User: The target is the DUF551 domain-containing protein from Acinetobacter towneri: MTDIHKEIDSLKAKSGYSGKPQQWQYGFDLACRELDKSKTVQGWISVDDNLPETEPNTVGVVCVVVCSLGNVYRARYTHDVDVGVDTKYWSEFAVNYNGKEYEHYEINAKITHWMPLPEPPTKECG

The starting nanobody, numbered sequentially along its chain, is: QVQLQESGGGLVQAGGSLRLSCAASGTTVSGNRMGWYRQAPGKERELVAGIYPKGITGYADSVKGRFTISRDNAKNTVYLQMNSLKPEDTAVYYCAVRAIIDDEDLYLYYYWGQGTQVTVSS

Computed backbone of the complex, before any changes:
């Protein structure tokens, strides 16, 4: 049995949480809150065992991920098909507000595990 | 806001070379799919070369082996090295970034530069 609170504390320490930008910290805290809701055996999926299903040339599928550096955050798994290219990769969730919309960019860290993003509580959906 | 500024176009003799640059602001080249497109008079705009996250590249058959797309993440700039140029390479060349926009829903959106003219004389 995994003690989720000990795992979260360990990931915070390894990730340098307190030195990260607020947007990063927000993503980390959101992911940890969703993990804490499970309160049972962890449902992490190794990228070596399985990867999310995703439609080609779309925004992809949003998941909770763990990178090799111990960071936990939301990311998208995407699939691009174009001239001479057929590639799948993880992209970081929105990290920049340009005065109109949020923009995403590729995660350079190696993702090791993922799990589906839980549905938000329906009673508070705005 | 996302802005793309192409440079490096001009007049060149067949067999010559040019290097196009695309400086980006308001987004990052390292985290997004970037592409070079071209449009010749009377023709539709076509994808020439793309560079994807993790450095994967793809090329149209008409330019494969002659053109090379690359990026400099520190300068937030994408390049197109064009070698062995032919008169049929004459076109306006556009840089594009494919962004992910989060506006109620997530969707793909393309931002384009103004273009730079490349003219290859025979």
């Amino acid at each position: 049995m995994t003690d989720i609170h000990k795992e979260i504390d360990s990931l915070k320490a390894k990730s340098g949480y307190s030195g990260k930008p607020q947007q990063w910290q927000y993503g980390f805290d959101l992911a940890c809150r969703e993990l804490d809701k499970s309160k049972t055996v962890q449902g992490w999926i190794s990228v070596d065992d399985n990867l999310p299903e995703t439609e080609p040339n779309t925004v992809g599928v949003v998941c909770v991920v763990v990178c090799s550096l111990g960071n936990v955050y939301r990311a998208r798994y995407t699939h691009d098909v174009d001239v001479g290219v057929d590639t799948k990769y993880w992209s970081e969730f929105a990290v920049n507000y340009n005065g109109k919309e949020y923009e995403h960019y590729e995660i350079n860290a190696k993702i090791t595990h993922w799990m589906p993003l839980p549905e938000p509580p329906t009673k508070e959906c705005g | 806001q996302v802005q793309l500024q192409e440079s490096g176009g001009g007049l060149v003799q067949a067999g010559g070379s040019l290097r196009l640059s695309c400086a980006a602001s308001g987004t990052t080249v390292s985290g997004n799919r970037m592409g070079w497109y071209r449009q010749a008079p009377g023709k539709e705009r076509e994808l020439v070369a793309g560079i994807y996250p993790k450095g994967i590249t793809g090329y149209a058959d008409s330019v494969k082996g002659r053109f090379t797309i690359s990026r400099d993440n520190a300068k937030n700039t994408v390049y197109l090295q064009m070698n062995s140029l032919k008169p049929e390479d004459t076109a306006v060349y556009y840089c594009a970034v494919r962004a992910i926009i989060d506006d109620e829903d997530l969707y793909l959106y393309y931002y384009w530069g103004q273009g730079t003219q490349v003219t290859v004389s025979s």

All structures and outcomes here come from computer modelling rather than measurement, so real binding may differ.

What's the predicted binding outcome of Y52->I with L108->T?

Model: A reduction. The binder's Y52, in CDR2, lies against target D80, D82 and V85 and hydrogen-bonds to D82, while L108 in CDR3 rests on target T58 and V59. The variant has no reliable pose. Losing the ring, shrinking the leucine or both could be responsible.

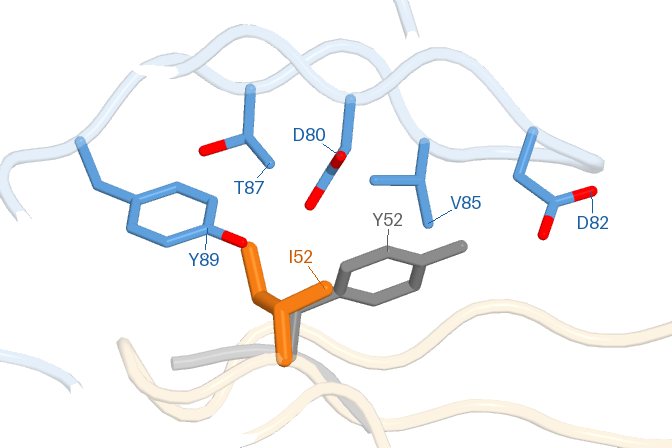
Y52->I is overlaid on the parent's pose near target D80, D82 and V85, with the old side chain gray, the new one orange and target residues blue. Only one of the repeated predictions is pictured each time, with dashes for its possible hydrogen bonds; the text goes by what most predictions agree on, which may be fewer bonds.

User: With Y52->R and D102->S, would you expect a stronger or weaker binder?

Model: Weaker, in the prediction. Arginine might seem suited to the target's D80 and D82, but it replaces a broad packing ring, and the CDR3 mutation alters a residue touching target Y102. No dependable pose emerges to separate their effects.

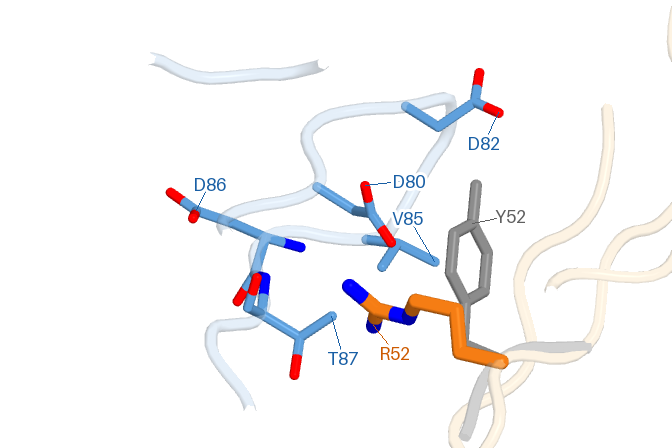
Y52->R is overlaid on the parent's pose near target D80, D82 and V85.

User: Does Y52->L with R98->G give better predicted affinity than the parent sequence has?

Model: No, far poorer predicted affinity. The binder's R98, in CDR3, forms a salt bridge with target D80 and a hydrogen bond to Y89. Glycine can make neither, and the ring at 52 disappears too. The pose is uncertain, but removing two neighbors of D80 together plausibly explains the large drop.

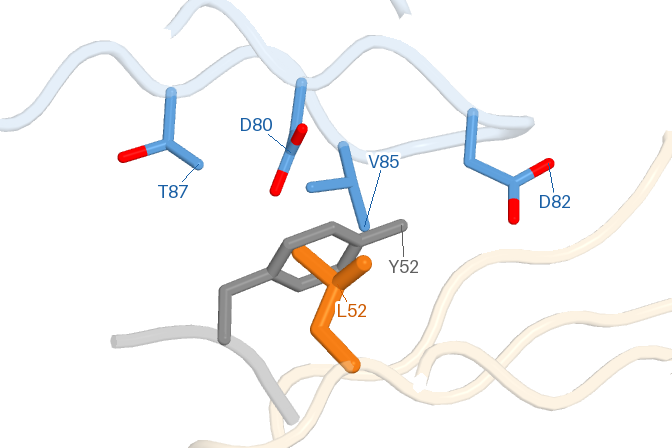
Y52->L is shown with target D80, D82, V85 and T87.

User: How does the I56->T, L106->R variant stack up against the parent sequence on predicted binding?

Model: Behind it. The binder's I56, in CDR2, contacts target V85 and T87, and L106 in CDR3 contacts V59 and F93. A charge probably suits that second, hydrophobic patch poorly, though the variant cannot be placed with confidence and either mutation could contribute.

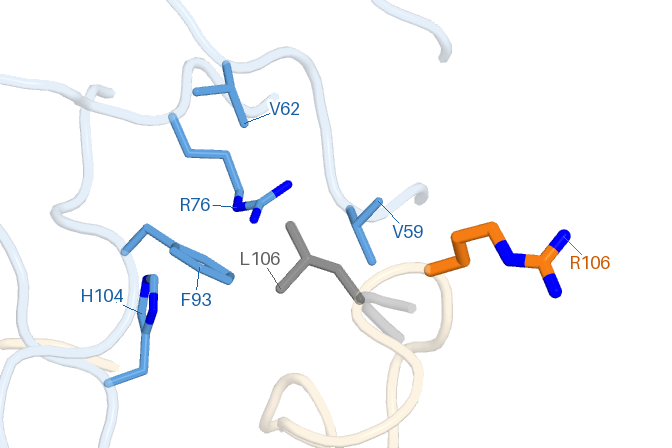
L106->R is shown with target V59, R76 and F93.

User: Predict the direction in which Y52->F with I100->L shifts affinity.

Model: Neither direction; affinity is likely unchanged. The binder's F52 keeps the packing on target D80, D82 and V85 without the hydrogen bond, suggesting that the ring matters more than the hydroxyl. In CDR3, L100 retains isoleucine's contacts with target V59, R76 and H104 and adds F93.

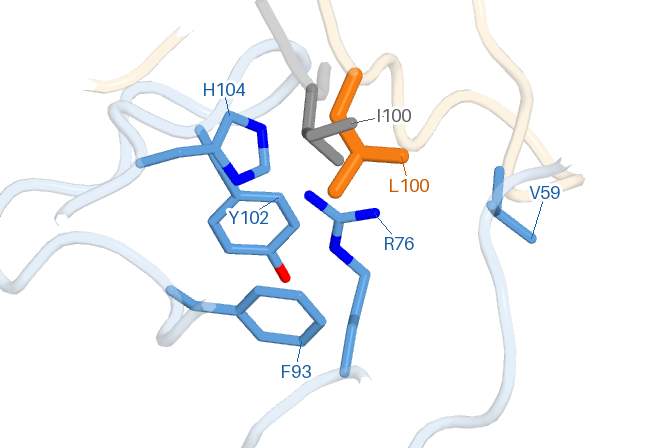
I100->L is shown with target V59, R76, F93 and H104.

User: What's the predicted outcome of R98->L with I100->L?

Model: A reduction, with no trustworthy pose. Since the binder tolerates L100 alongside F52, suspicion falls on position 98, where leucine cannot replace arginine's bonds to target D80 and Y89.

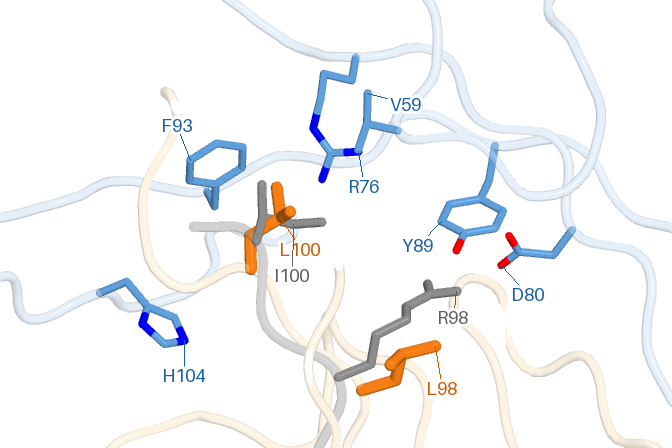
R98->L and I100->L are shown with target V59, R76, D80 and Y89.

User: Would G58->Y with L106->N make a stronger or weaker binder?

Model: Weaker, by prediction. The binder's G58, in CDR2, only grazes target V83 and V85, and tyrosine may not fit there. Asparagine also brings a polar group to the patch at target V59 and F93. The pose is unresolved, so both explanations are tentative.

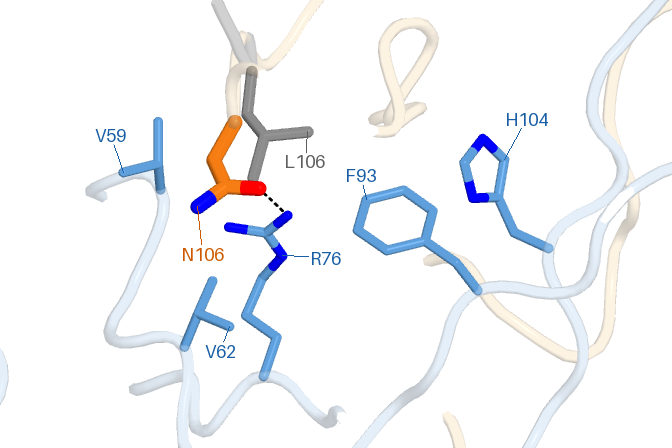
L106->N is shown with target V59, R76 and F93.

User: Does S30->D with R33->F, both in CDR1, improve predicted affinity?

Model: No, it is predicted to be about equal. The binder loses S30's faint touch on target E106, along with R33's salt bridge and Y52's hydrogen bond to D82. Neither new residue makes a lasting contact, so those bonds to D82 appear dispensable here.

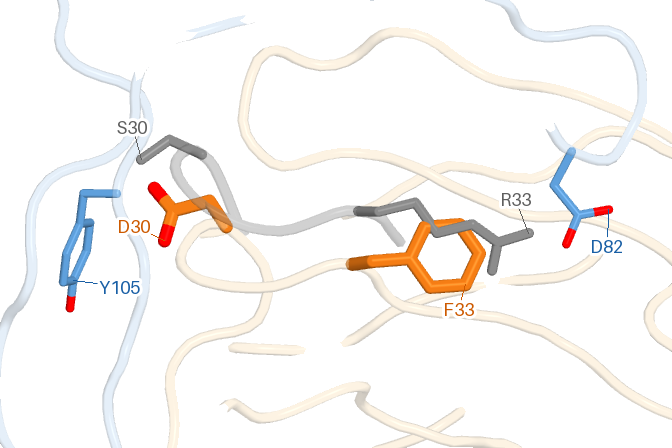
S30->D and R33->F are shown with target D82 and Y105.

User: Where does P53->D with Y111->K stand against the parent sequence?

Model: Behind it on predicted binding. The binder's P53, in CDR2, nestles against target Y89 and E106, and Y111 in CDR3 hydrogen-bonds to target E101. Aspartate might repel E106, and lysine may not reproduce the tyrosine's contact, but no settled pose confirms either idea.

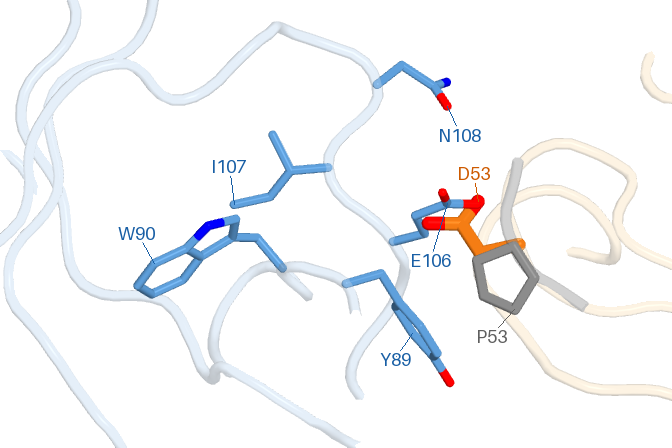
P53->D is overlaid on the parent's pose near target Y89 and E106.

User: Which way do you predict D102->V with Y107->L moves affinity?

Model: Neither way; it likely holds steady. The binder's V102 still touches target Y102 and adds a backbone hydrogen bond with target K100, without evident benefit. Further along CDR3, leucine at 107 skims target V59 just as tyrosine does.

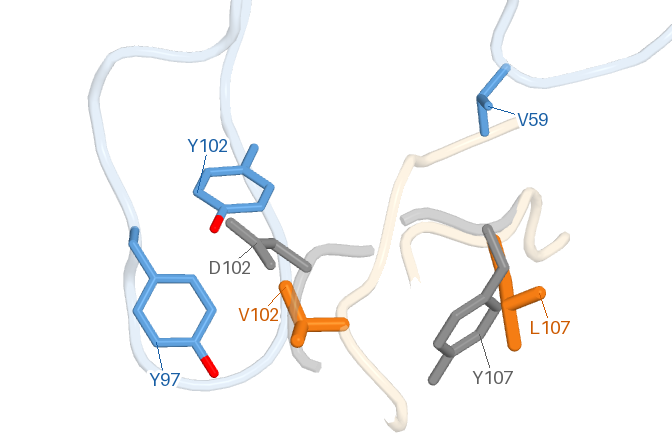
D102->V and Y107->L are shown near target V59 and Y102, with the old binder overlaid on the new pose.

User: What's the expected binding outcome of D102->Y with L106->I?

Model: A predicted improvement, so this variant becomes the parent sequence. The binder's new Y102 packs against target K100 and Y102, hydrogen-bonds to R76 and pairs with K100 backbone to backbone. I106 keeps target V59 but loses F93. Elsewhere, binder T28 bonds to the backbone of target H104, and Y52 reaches T87. Valine at 102 also makes the K100 backbone bond, so the larger ring may be what helps, though neither mutation is tested alone.

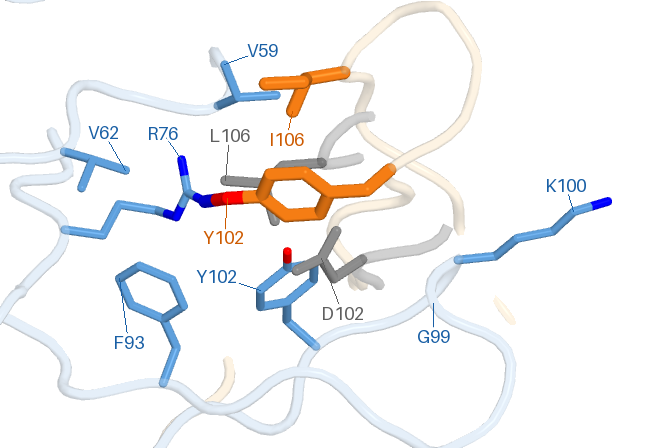
D102->Y and L106->I are shown with target V59, R76, K100 and Y102.

User: With R33->K and A99->K, would you call the result stronger or weaker?

Model: Much stronger in the prediction, and both mutations carry forward. The binder's K33 preserves the salt bridge to target D82. In CDR3, A99 has no stable contact, whereas K99 forms a salt bridge with target E103 and bonds to the backbone of target Y102. Binder T27 and T28 also gain hydrogen bonds to E103, and S30 meets E106, while Y52 loses a contact with Y89. Engaging the acidic E103 is a plausible reason, although the gain belongs to the pair.

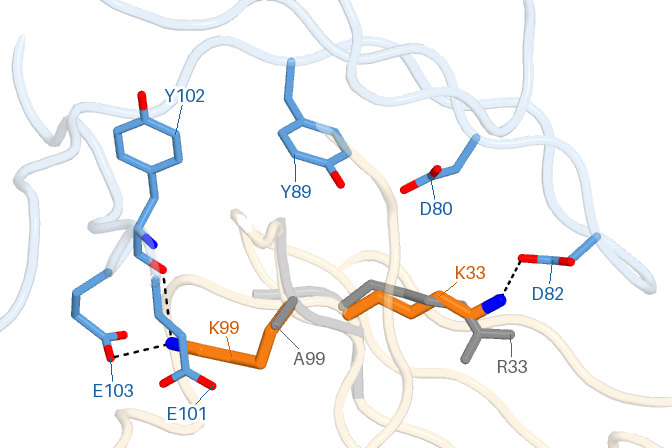
R33->K and A99->K are shown with target D82, Y102 and E103.

User: Does I100->V with I106->P give better predicted affinity than this parent sequence?

Model: No, about equal predicted affinity. The binder's V100 loses target R76 but keeps V59, H104 and both packing and a backbone bond with Y102. P106 only brushes target V59 and Y102, and binder D103 loses its salt bridge with target K100. New packing by binder K99 and Y102 on target E101 may compensate.

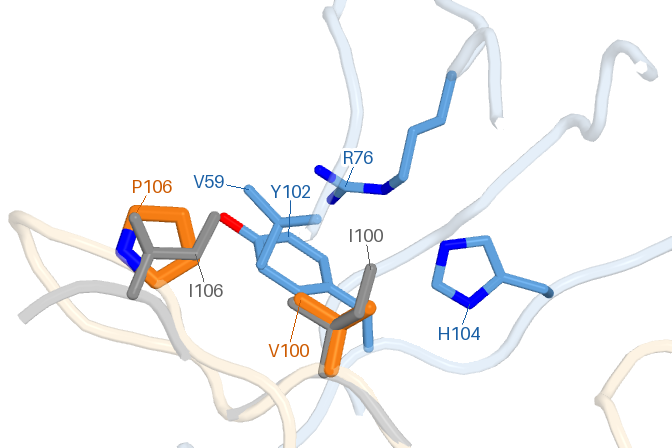
I100->V and I106->P are shown with target V59, R76, Y102 and H104.

User: How does T28->I with I101->L compare with the parent sequence?

Model: Ahead of it on predicted binding, making it the new parent. In CDR1, I28 keeps a backbone bond to target E103 but trades threonine's other hydrogen bonds, to E103 and H104, for packing on E103 and Y105. In CDR3, L101 rests on target E101 as isoleucine does. The added nonpolar contact may explain the gain, which comes despite losing bonds from binder K54 to target I107 and binder D103 to target K100.

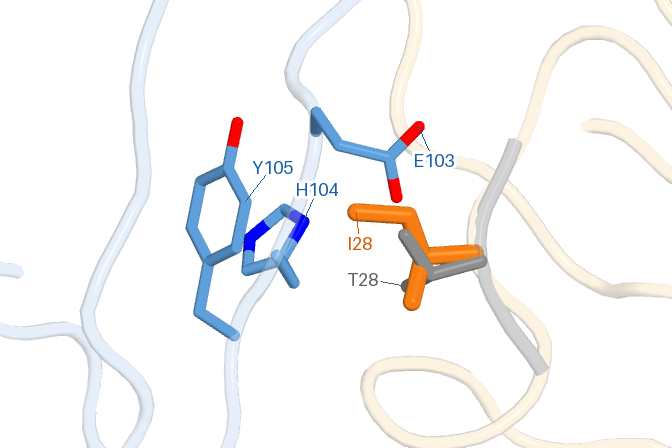
T28->I is shown with target E103, H104 and Y105.

User: Predict how K54->P with I56->T shifts affinity.

Model: Affinity likely stays level. In CDR2, P54 gives up a backbone hydrogen bond to target E106 and leans on Y89, while T56 keeps T87 and adds V85. Binder L47 and Y59 lose their contacts with target V83. Tolerance of T56 here suggests that L106->R is the larger problem in their earlier pairing, though the parent differs.

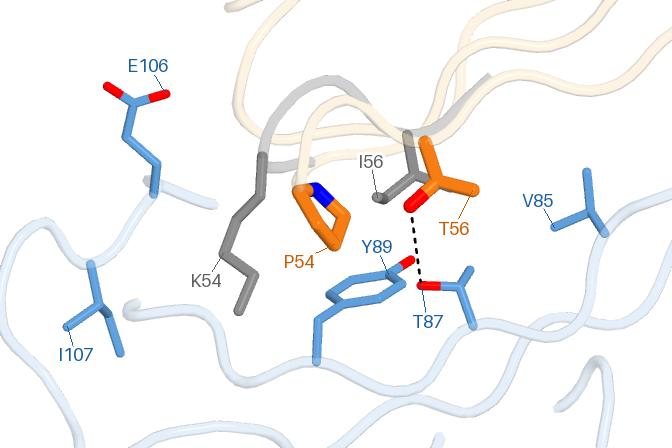
K54->P and I56->T are shown with target V85, T87, Y89 and E106.

User: Which design is best overall?

Model: The one carrying T28->I, R33->K, A99->K, I101->L, D102->Y and L106->I. It has a confidently modelled interface and far better predicted binding than the start: QVQLQESGGGLVQAGGSLRLSCAASGTIVSGNKMGWYRQAPGKERELVAGIYPKGITGYADSVKGRFTISRDNAKNTVYLQMNSLKPEDTAVYYCAVRKILYDEDIYLYYYWGQGTQVTVSS

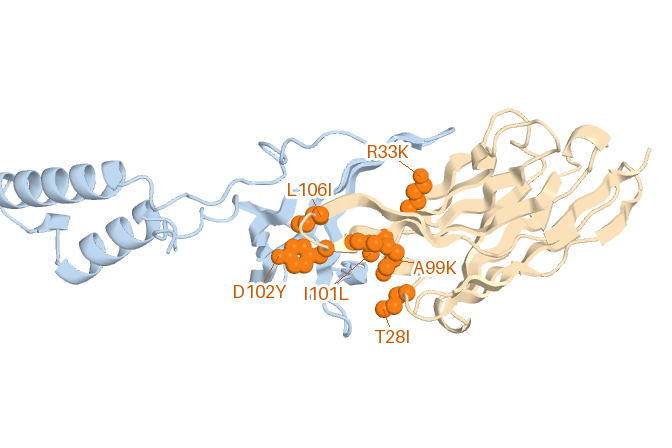
The final complex shows the target in pale blue, the binder in pale orange and the changed side chains as orange spheres.

User: What does this target want from a binder?

Model: The predictions favor positive charges facing its acidic strands: binder R98 at target D80 and binder K99 at target E103. The charge at binder 33 appears more negotiable. They also favor an aromatic ring at binder 52, over target D80, D82 and V85, and nonpolar side chains at binder 100, 106 and 108 around target V59. Binder I28 against target Y105 and binder Y102 beside target K100 each belong to a favorable pair, while binder 100 and 102 hold the target's backbone.

The predictions argue against losing R98 or the ring at 52, placing arginine or asparagine at 106, and combining P53->D with Y111->K. Since every mutation comes with a partner, these preferences for individual positions remain inferences.